User: A tyrosine on one of the target's strands lies amid the site, with binder side chains gathered around it. The target is a lasso peptide biosynthesis PqqD family chaperone from Cohnella, possibly just one domain of it, and the design is an 84-residue minibinder.

Target sequence: MEAWGDTAVAIDAGCAIWRREGCLASEMRGETILFSLGSGKYYNLGVVGGRIWELLEAPRGALDLTDALTAEFDVERERCARQVDGFLRMLLREALIEVRPA

Starting design: QLFFEIVDGLFDGPSPSGKSLYYILELDKEVIKGKSDEEIKKAFLEALEEAKEIFKEKKLKLSDEEDIIFFNEFIQKEVAKKLQ

Structure prediction before any mutation:
Amino acid sequence: MEAWGDTAVAIDAGCAIWRREGCLASEMRGETILFSLGSGKYYNLGVVGGRIWELLEAPRGALDLTDALTAEFDVERERCARQVDGFLRMLLREALIEVRPA
Amino acid sequence: QLFFEIVDGLFDGPSPSGKSLYYILELDKEVIKGKSDEEIKKAFLEALEEAKEIFKEKKLKLSDEEDIIFFNEFIQKEVAKKLQ
Repeated sequence: MEAWGDTAVAIDAGCAIWRREGCLASEMRGETILFSLGSGKYYNLGVVGGRIWELLEAPRGALDLTDALTAEFDVERERCARQVDGFLRMLLREALIEVRPA
Repeated sequence: QLFFEIVDGLFDGPSPSGKSLYYILELDKEVIKGKSDEEIKKAFLEALEEAKEIFKEKKLKLSDEEDIIFFNEFIQKEVAKKLQ
């Protein structure tokens, strides 16, 4: 069941993910605290979420993210892909990223 | 205004389920009203560095709900102080 947004279509593998401007990131004990000037909100992205944010310094597809994370962390690929998709959709809901055709 | 959002999350370590906790917090709009982006950035980063020192010294964790509440209250108070 889709957790939020009720628009549960996964981010298309043919799309690239772009950070939006106006965010600051800082590390706290391996976790990333992200601050959005536009919304005045701040987020704890955690360790893996912080790593995803780092990888998005350049635009990437969701499959590229899954590849990078499974090479770096001990995680089953299908689980990684699902959880990355959910995380990216949260970032999208918060207007922290954009999804563009590749 | 403060929401803790726990999702079936990322696989980032010690939890047997592989879930992580992440959350969304918001600075008090009245505190930042009329301030420049640079003033807000500086205040937030300074407050954050101070929070990091307290977390290190008292061994607090951003995975603990009570410590997250402390973190948020500290950040809100310190940002307000720095921007007055």

What is the evidence for each substitution's effect?

Advisor: Structures and outcomes alike are computed, with a model's rating of the interface standing in for experiment. Each variant is built on the best design so far and compared with it.

User: What does p.Glu26Gly do in the binder's strand?

Advisor: Predicted binding is greatly reduced. Glu26 rests against target Lys41, whereas the glycine variant has no reliable placement on the target. Losing that contact and loosening the strand may both contribute.

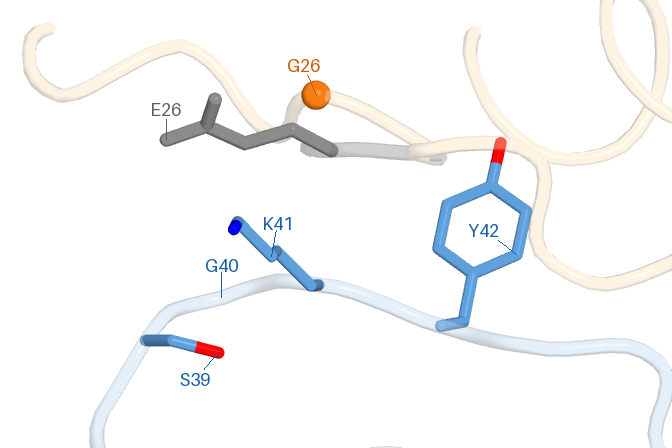
Substitution p.Glu26Gly, laid onto the earlier pose near target Ser39, Gly40, Lys41 and Tyr42, with the old side chain gray, the new residue orange and target residues blue. The close-ups each come from a single predicted structure, whose polar contacts are dashed; the text goes by what most predictions agree on, which may be fewer bonds.

User: And p.Leu27Phe, in the loop just after the strand?

Advisor: It is inferior by the score. Both residues touch target Phe35 and Tyr42 and form a backbone hydrogen bond with target Gly40. The contacts don't explain the drop, though a rigid ring may fit less comfortably.

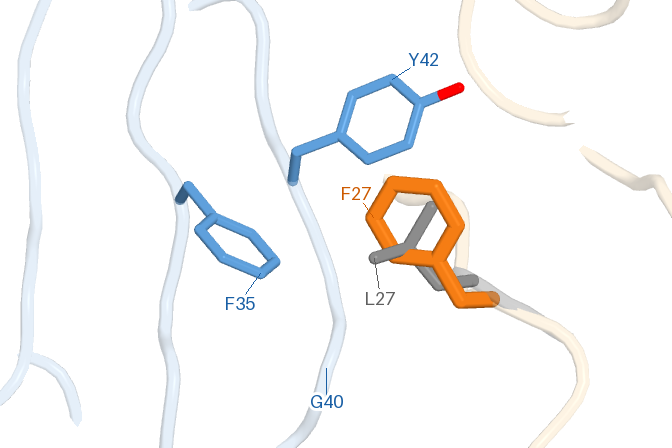
Substitution p.Leu27Phe beside target Phe35, Gly40 and Tyr42.

User: How does p.Ile40Phe fare in the first helix?

Advisor: It is expected to reduce affinity sharply. The ring still meets target Phe35 and Leu37, as isoleucine does, but the binder shifts. Its Leu27 loses both the packing against target Phe35 and Tyr42 and the bond to Gly40, suggesting that the extra bulk pries this region apart.

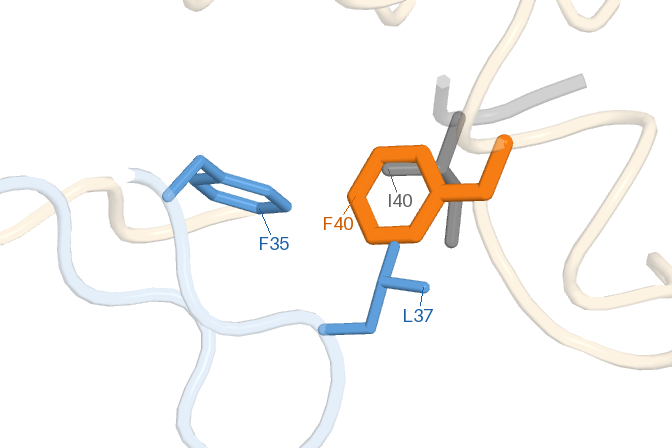
Substitution p.Ile40Phe with target Phe35 and Leu37.

User: What about p.Leu48Lys, further along that helix?

Advisor: The variant is far inferior by the score. Leu48 makes a hydrophobic contact with target Ile33. Lysine instead hydrogen-bonds to the backbone of target Glu27, while binder Lys52 loses its bonds to that backbone and to target Ser26. The new lysine seems to displace its neighbour while giving up useful packing.

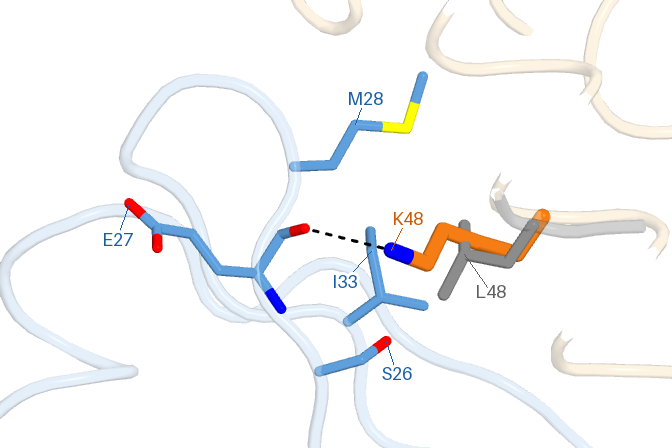
Substitution p.Leu48Lys among target Ser26, Glu27, Met28 and Ile33.

User: What happens with p.Lys52Leu, a turn away?

Advisor: Predicted binding falls steeply, and the model finds no dependable pose. Lys52 lies against target Met28 and donates hydrogen bonds to Ser26 and the Glu27 backbone. Leucine's side chain cannot make those bonds, which probably explains the loss.

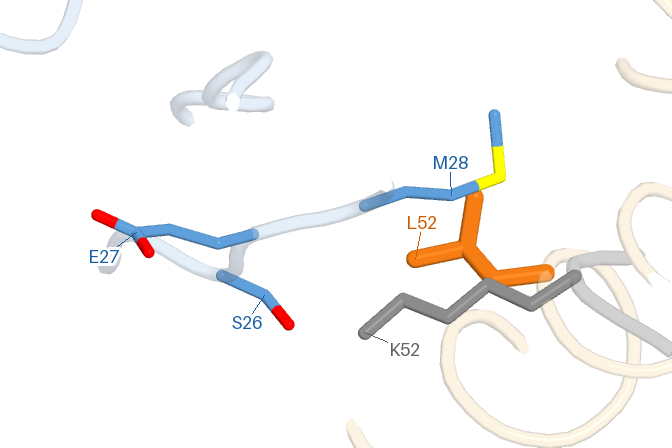
Substitution p.Lys52Leu near target Ser26, Glu27 and Met28.

User: And p.Asn72Asp, in the second helix?

Advisor: This is expected to enhance affinity, and it becomes the best design so far. Aspartate keeps asparagine's hydrogen bond to target Tyr42, and binder Tyr23 gains one to target Asn44. A charged carboxylate may be a better acceptor for the tyrosine hydroxyl than a neutral amide.

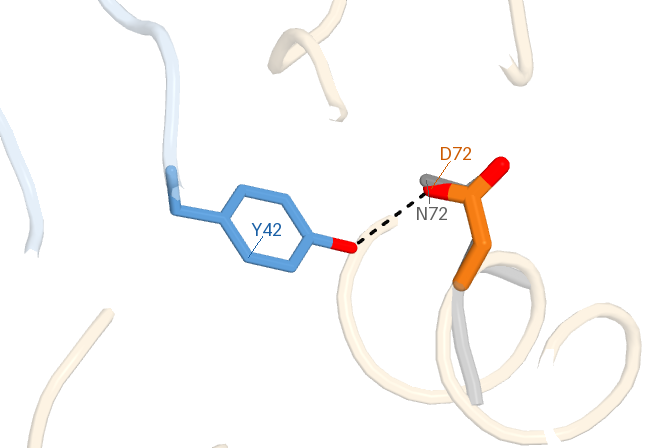
Substitution p.Asn72Asp next to target Tyr42.

User: With Asp72 carried forward, what does p.Leu45Tyr do in the first helix?

Advisor: Predicted binding is reduced. Binder Leu45 sits against target Leu24, which the tyrosine only grazes. The longer, more polar side chain apparently makes a poorer partner for that leucine.

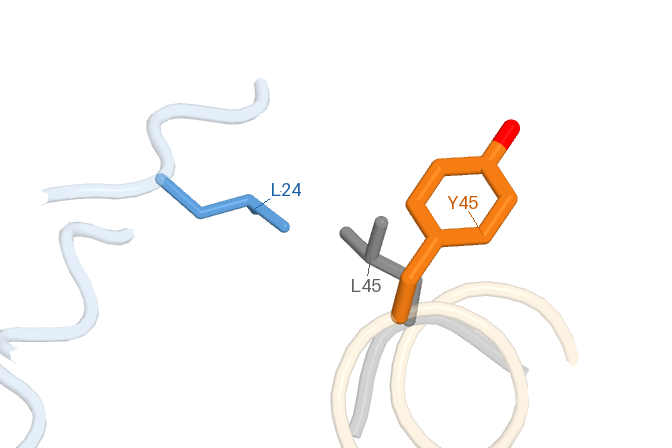
Substitution p.Leu45Tyr beside target Leu24.

User: How about the adjacent p.Phe44Tyr?

Advisor: By the score, it is inferior. Either ring contacts target Phe35 and Tyr42, but the surroundings rearrange. Binder Leu62 trades target Glu31 for Ile33 and Asn44, binder Leu48 leaves Ile33, and binder Tyr23 loses its new hydrogen bond. The added hydroxyl may be hard to accommodate in this hydrophobic cluster.

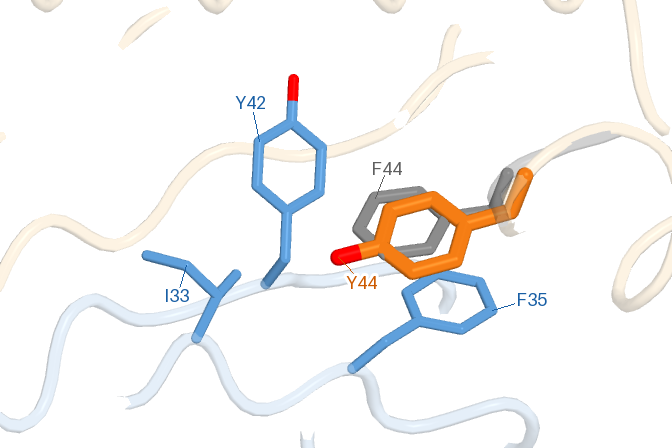
Substitution p.Phe44Tyr with target Ile33, Phe35 and Tyr42.

User: Back in the second helix, what follows from p.Asp72Phe?

Advisor: A large reduction in affinity is expected. The variant cannot be placed with confidence, and phenylalanine has no way to keep aspartate's hydrogen bond to target Tyr42. Taken with the asparagine result, this suggests the position needs a small polar acceptor.

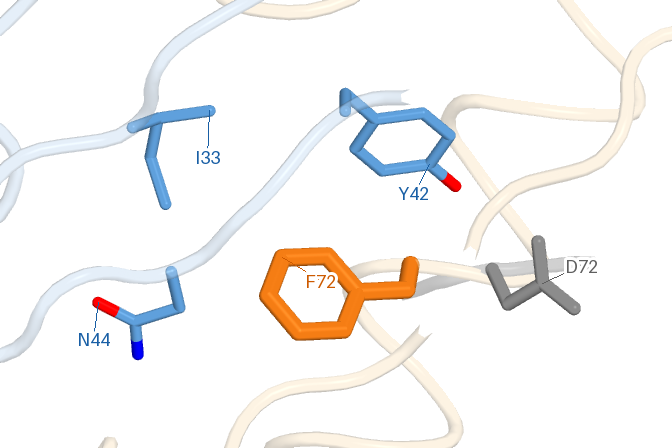
Substitution p.Asp72Phe, laid onto the earlier pose near target Ile33, Tyr42 and Asn44.

User: What of p.Tyr23Val, just before the strand?

Advisor: It lowers predicted binding. Valine retains the backbone bond to target Asn44 but loses tyrosine's packing and additional hydrogen bond there. Binder Asp12 gains a bond to the backbone of target Val48, while binder Leu62 and Phe71 part from target Glu31 and Ile33, respectively. Valine seems too short to replace the ring.

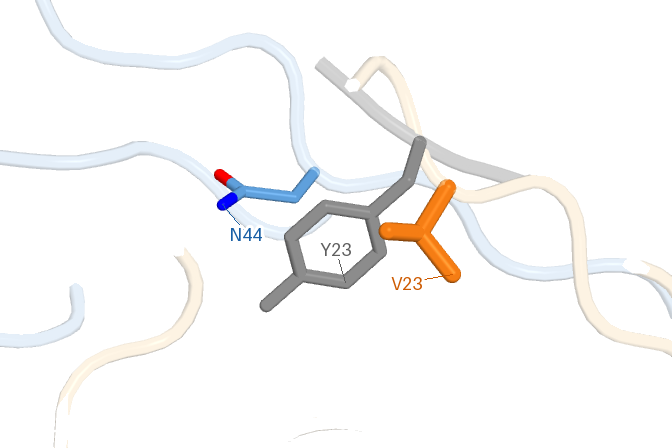
Substitution p.Tyr23Val beside target Asn44.

User: And p.Phe71Ile, in the second helix?

Advisor: That one is markedly inferior by the score. Phe71 spans target Met28, Ile33 and Tyr42, whereas isoleucine holds no lasting contact. Binder Leu48 also loses target Ile33, and binder Tyr23 loses a bond to target Asn44. Hydrophobicity alone appears insufficient without the ring's reach.

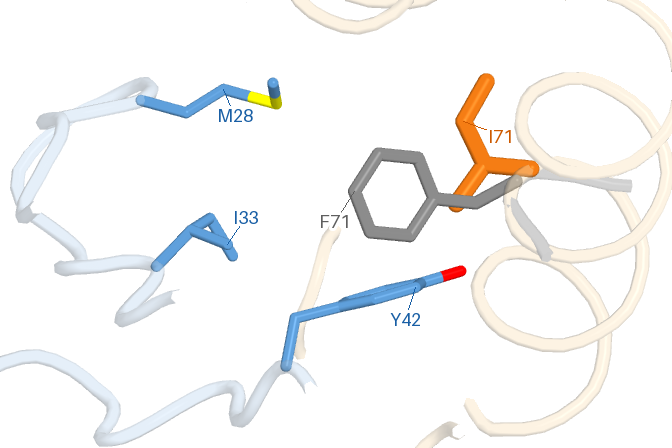
Substitution p.Phe71Ile facing target Met28, Ile33 and Tyr42.

User: What does p.Leu62Phe do in the loop between the helices?

Advisor: Predicted binding drops considerably. Leucine touches target Met28 and Glu31, while phenylalanine keeps Met28 and moves onto Ile33 and Asn44. Binder Phe71 loses Ile33, and binder Tyr23 loses its side-chain contacts with Asn44. The ring seems to win its contacts at its neighbours' expense.

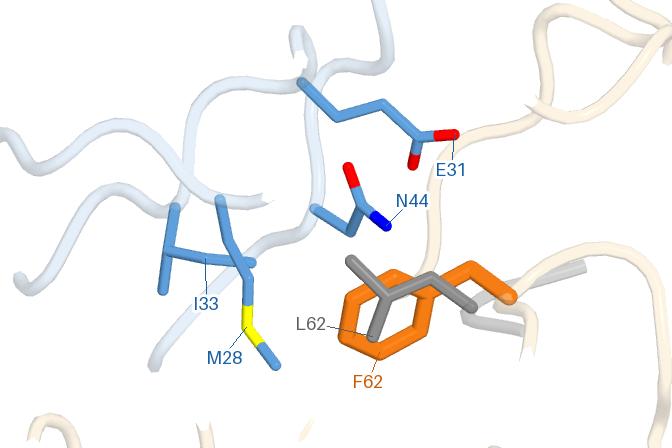
Substitution p.Leu62Phe among target Met28, Glu31, Ile33 and Asn44.

User: How does the charge reversal p.Asp37Lys fare in the first helix?

Advisor: Predicted binding is essentially unchanged, so Asp37 stays. Aspartate lies against target Leu37, and lysine merely brushes it. With no charged partner involved, this contact appears to matter little.

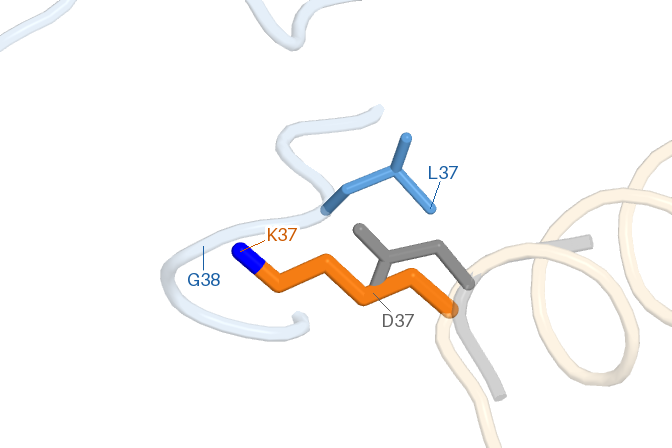
Substitution p.Asp37Lys near target Leu37 and Gly38.

User: And p.Ile75Lys, in the second helix?

Advisor: It is expected to reduce affinity severely. Ile75 packs against target Tyr42, and with lysine no convincing complex emerges. Putting a charge into the hydrophobic surroundings of that ring is probably costly.

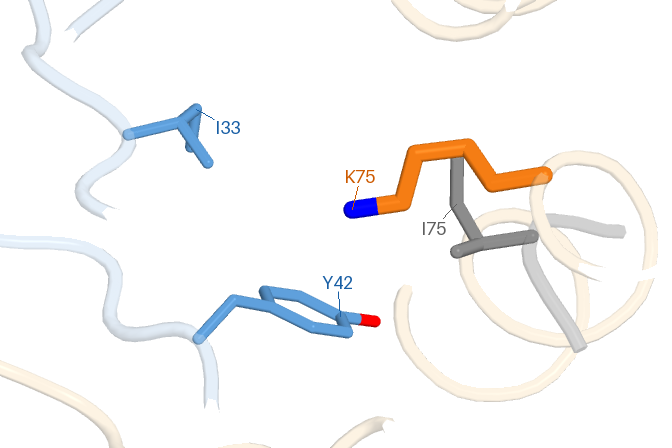
Substitution p.Ile75Lys near target Ile33 and Tyr42.

User: What comes of p.Ala51Ile, in the first helix?

Advisor: The variant is inferior by the score. Alanine and isoleucine both only skim target Met28, so the larger side chain adds no real contact. Meanwhile binder Phe71 loses target Ile33, perhaps because the added bulk disturbs the binder's own packing.

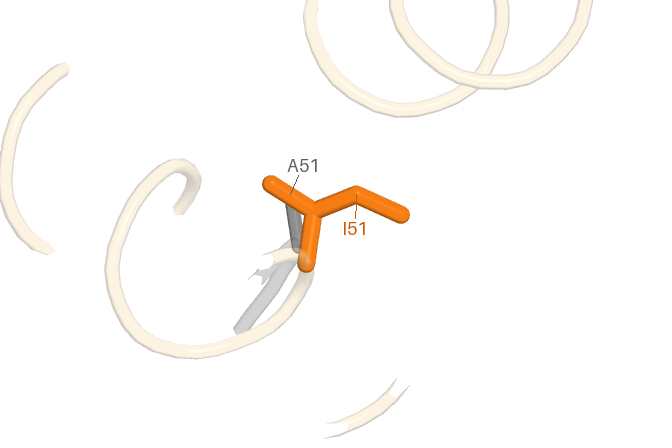
Substitution p.Ala51Ile, with no target residue close enough to draw.

User: What about p.Leu25Gly, in the strand?

Advisor: Predicted binding is improved, making this the best design so far. Glycine gives up leucine's packing against target Tyr42 but keeps the backbone hydrogen bond, and the pose shifts. Binder Tyr22 takes over from Tyr23 in backbone pairing with target Asn44, and Tyr23 now lies against target Lys41 and Tyr43. Binder Phe11 leaves target Leu69 and Phe73. Removing the side chain may let the strand settle into a better alignment.

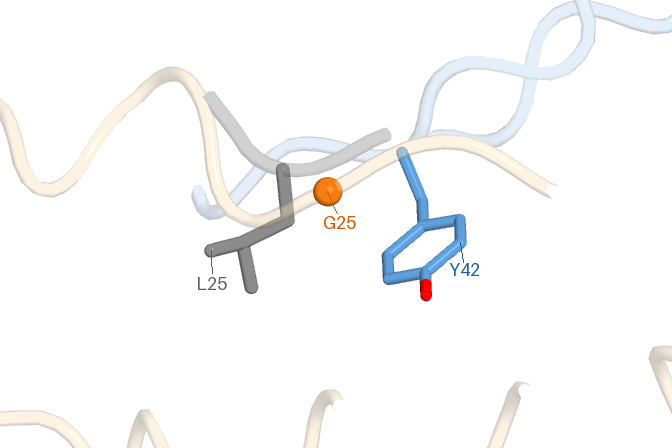
Substitution p.Leu25Gly beside target Tyr42.

User: With Gly25 and Asp72 in place, what does p.Leu2Lys do near the binder's amino terminus?

Advisor: The score is about level, and Leu2 is retained. Leucine makes only glancing contact with target Asp74. Lysine could in principle form a salt bridge there, but it finds no stable partner.

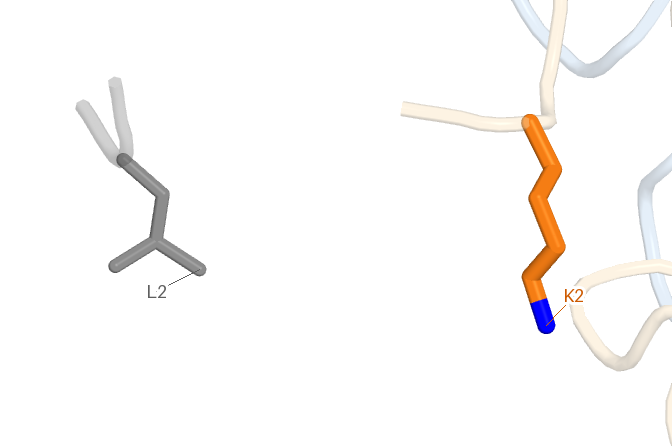
Substitution p.Leu2Lys, with the old binder laid onto the new pose and no target residue close enough to draw.

User: And p.Val7Lys, in the same loop?

Advisor: No appreciable change in affinity is expected. Neither valine nor lysine stays in touch with the target, so the charge seems to have nothing to act on.

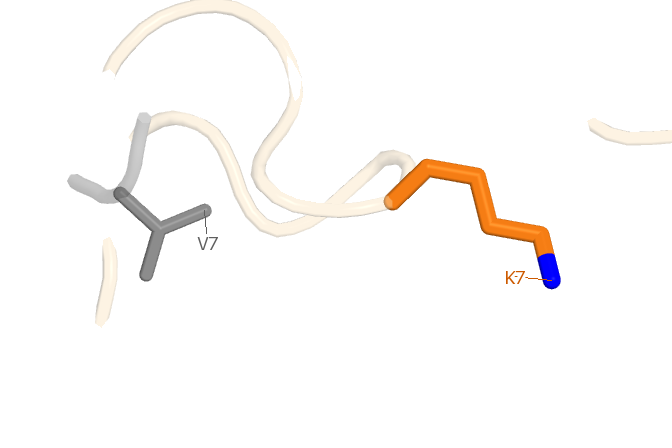
Substitution p.Val7Lys, with the old binder laid onto the new pose and no target residue within drawing range.

User: What about p.Val7Leu?

Advisor: Predicted binding is again much the same, and Val7 remains. Leucine makes no persistent target contact either, consistent with a position outside the interface.

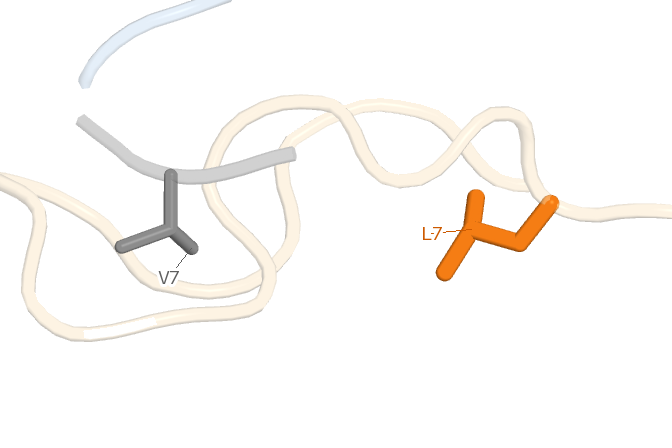
Substitution p.Val7Leu, with the old binder laid onto the new pose and no target residue near enough to show.

User: Which design is best overall?

Advisor: The one carrying p.Leu25Gly/p.Asn72Asp. It is far superior to the starting design by the score, and its interface is modelled with confidence.

Final design: QLFFEIVDGLFDGPSPSGKSLYYIGELDKEVIKGKSDEEIKKAFLEALEEAKEIFKEKKLKLSDEEDIIFFDEFIQKEVAKKLQ

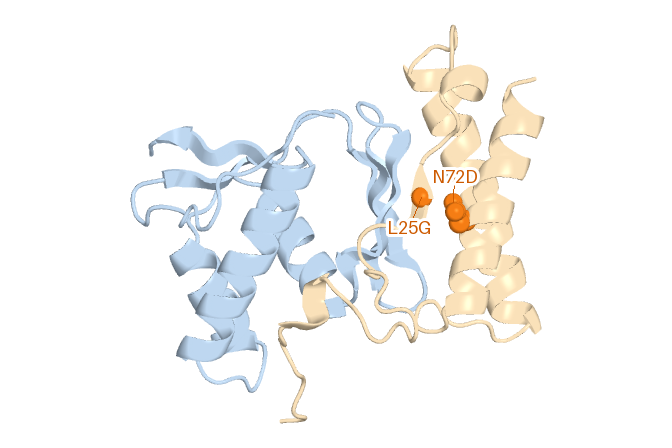
The whole final complex, with the target pale blue, the binder pale orange and the side chains that differ from the start as orange spheres.

User: So what does this target want from a binder?

Advisor: The predictions favor a binder that pairs its backbone with the target from Gly40 to Asn44 and surrounds target Tyr42. On the binder, that means glycine rather than leucine at 25, glutamate at 26 against target Lys41, and tyrosine at 23. Target Tyr42 is best served by a hydrogen-bond acceptor at 72, preferably aspartate, and hydrophobic packing from Leu27, Phe44, Phe71 and Ile75.

Around it, the predictions favor closely fitted hydrophobic side chains: binder Ile40 against target Phe35 and Leu37, binder Leu48 against target Ile33, and binder Leu62 and Phe71 against target Met28. Binder Lys52 supplies a long donor for target Ser26 and the Glu27 backbone. Most of these preferences come from the pose before Gly25, although the packing described here persists afterwards.

Binder positions 2, 7 and 37 tolerate the substitutions tried. The changes to avoid are extra bulk at 27, 40, 44, 45, 51 or 62, lysine at 48 or 75, smaller side chains at 23, 26 or 71, and hydrophobic replacements for the hydrogen-bonding residues at 52 and 72.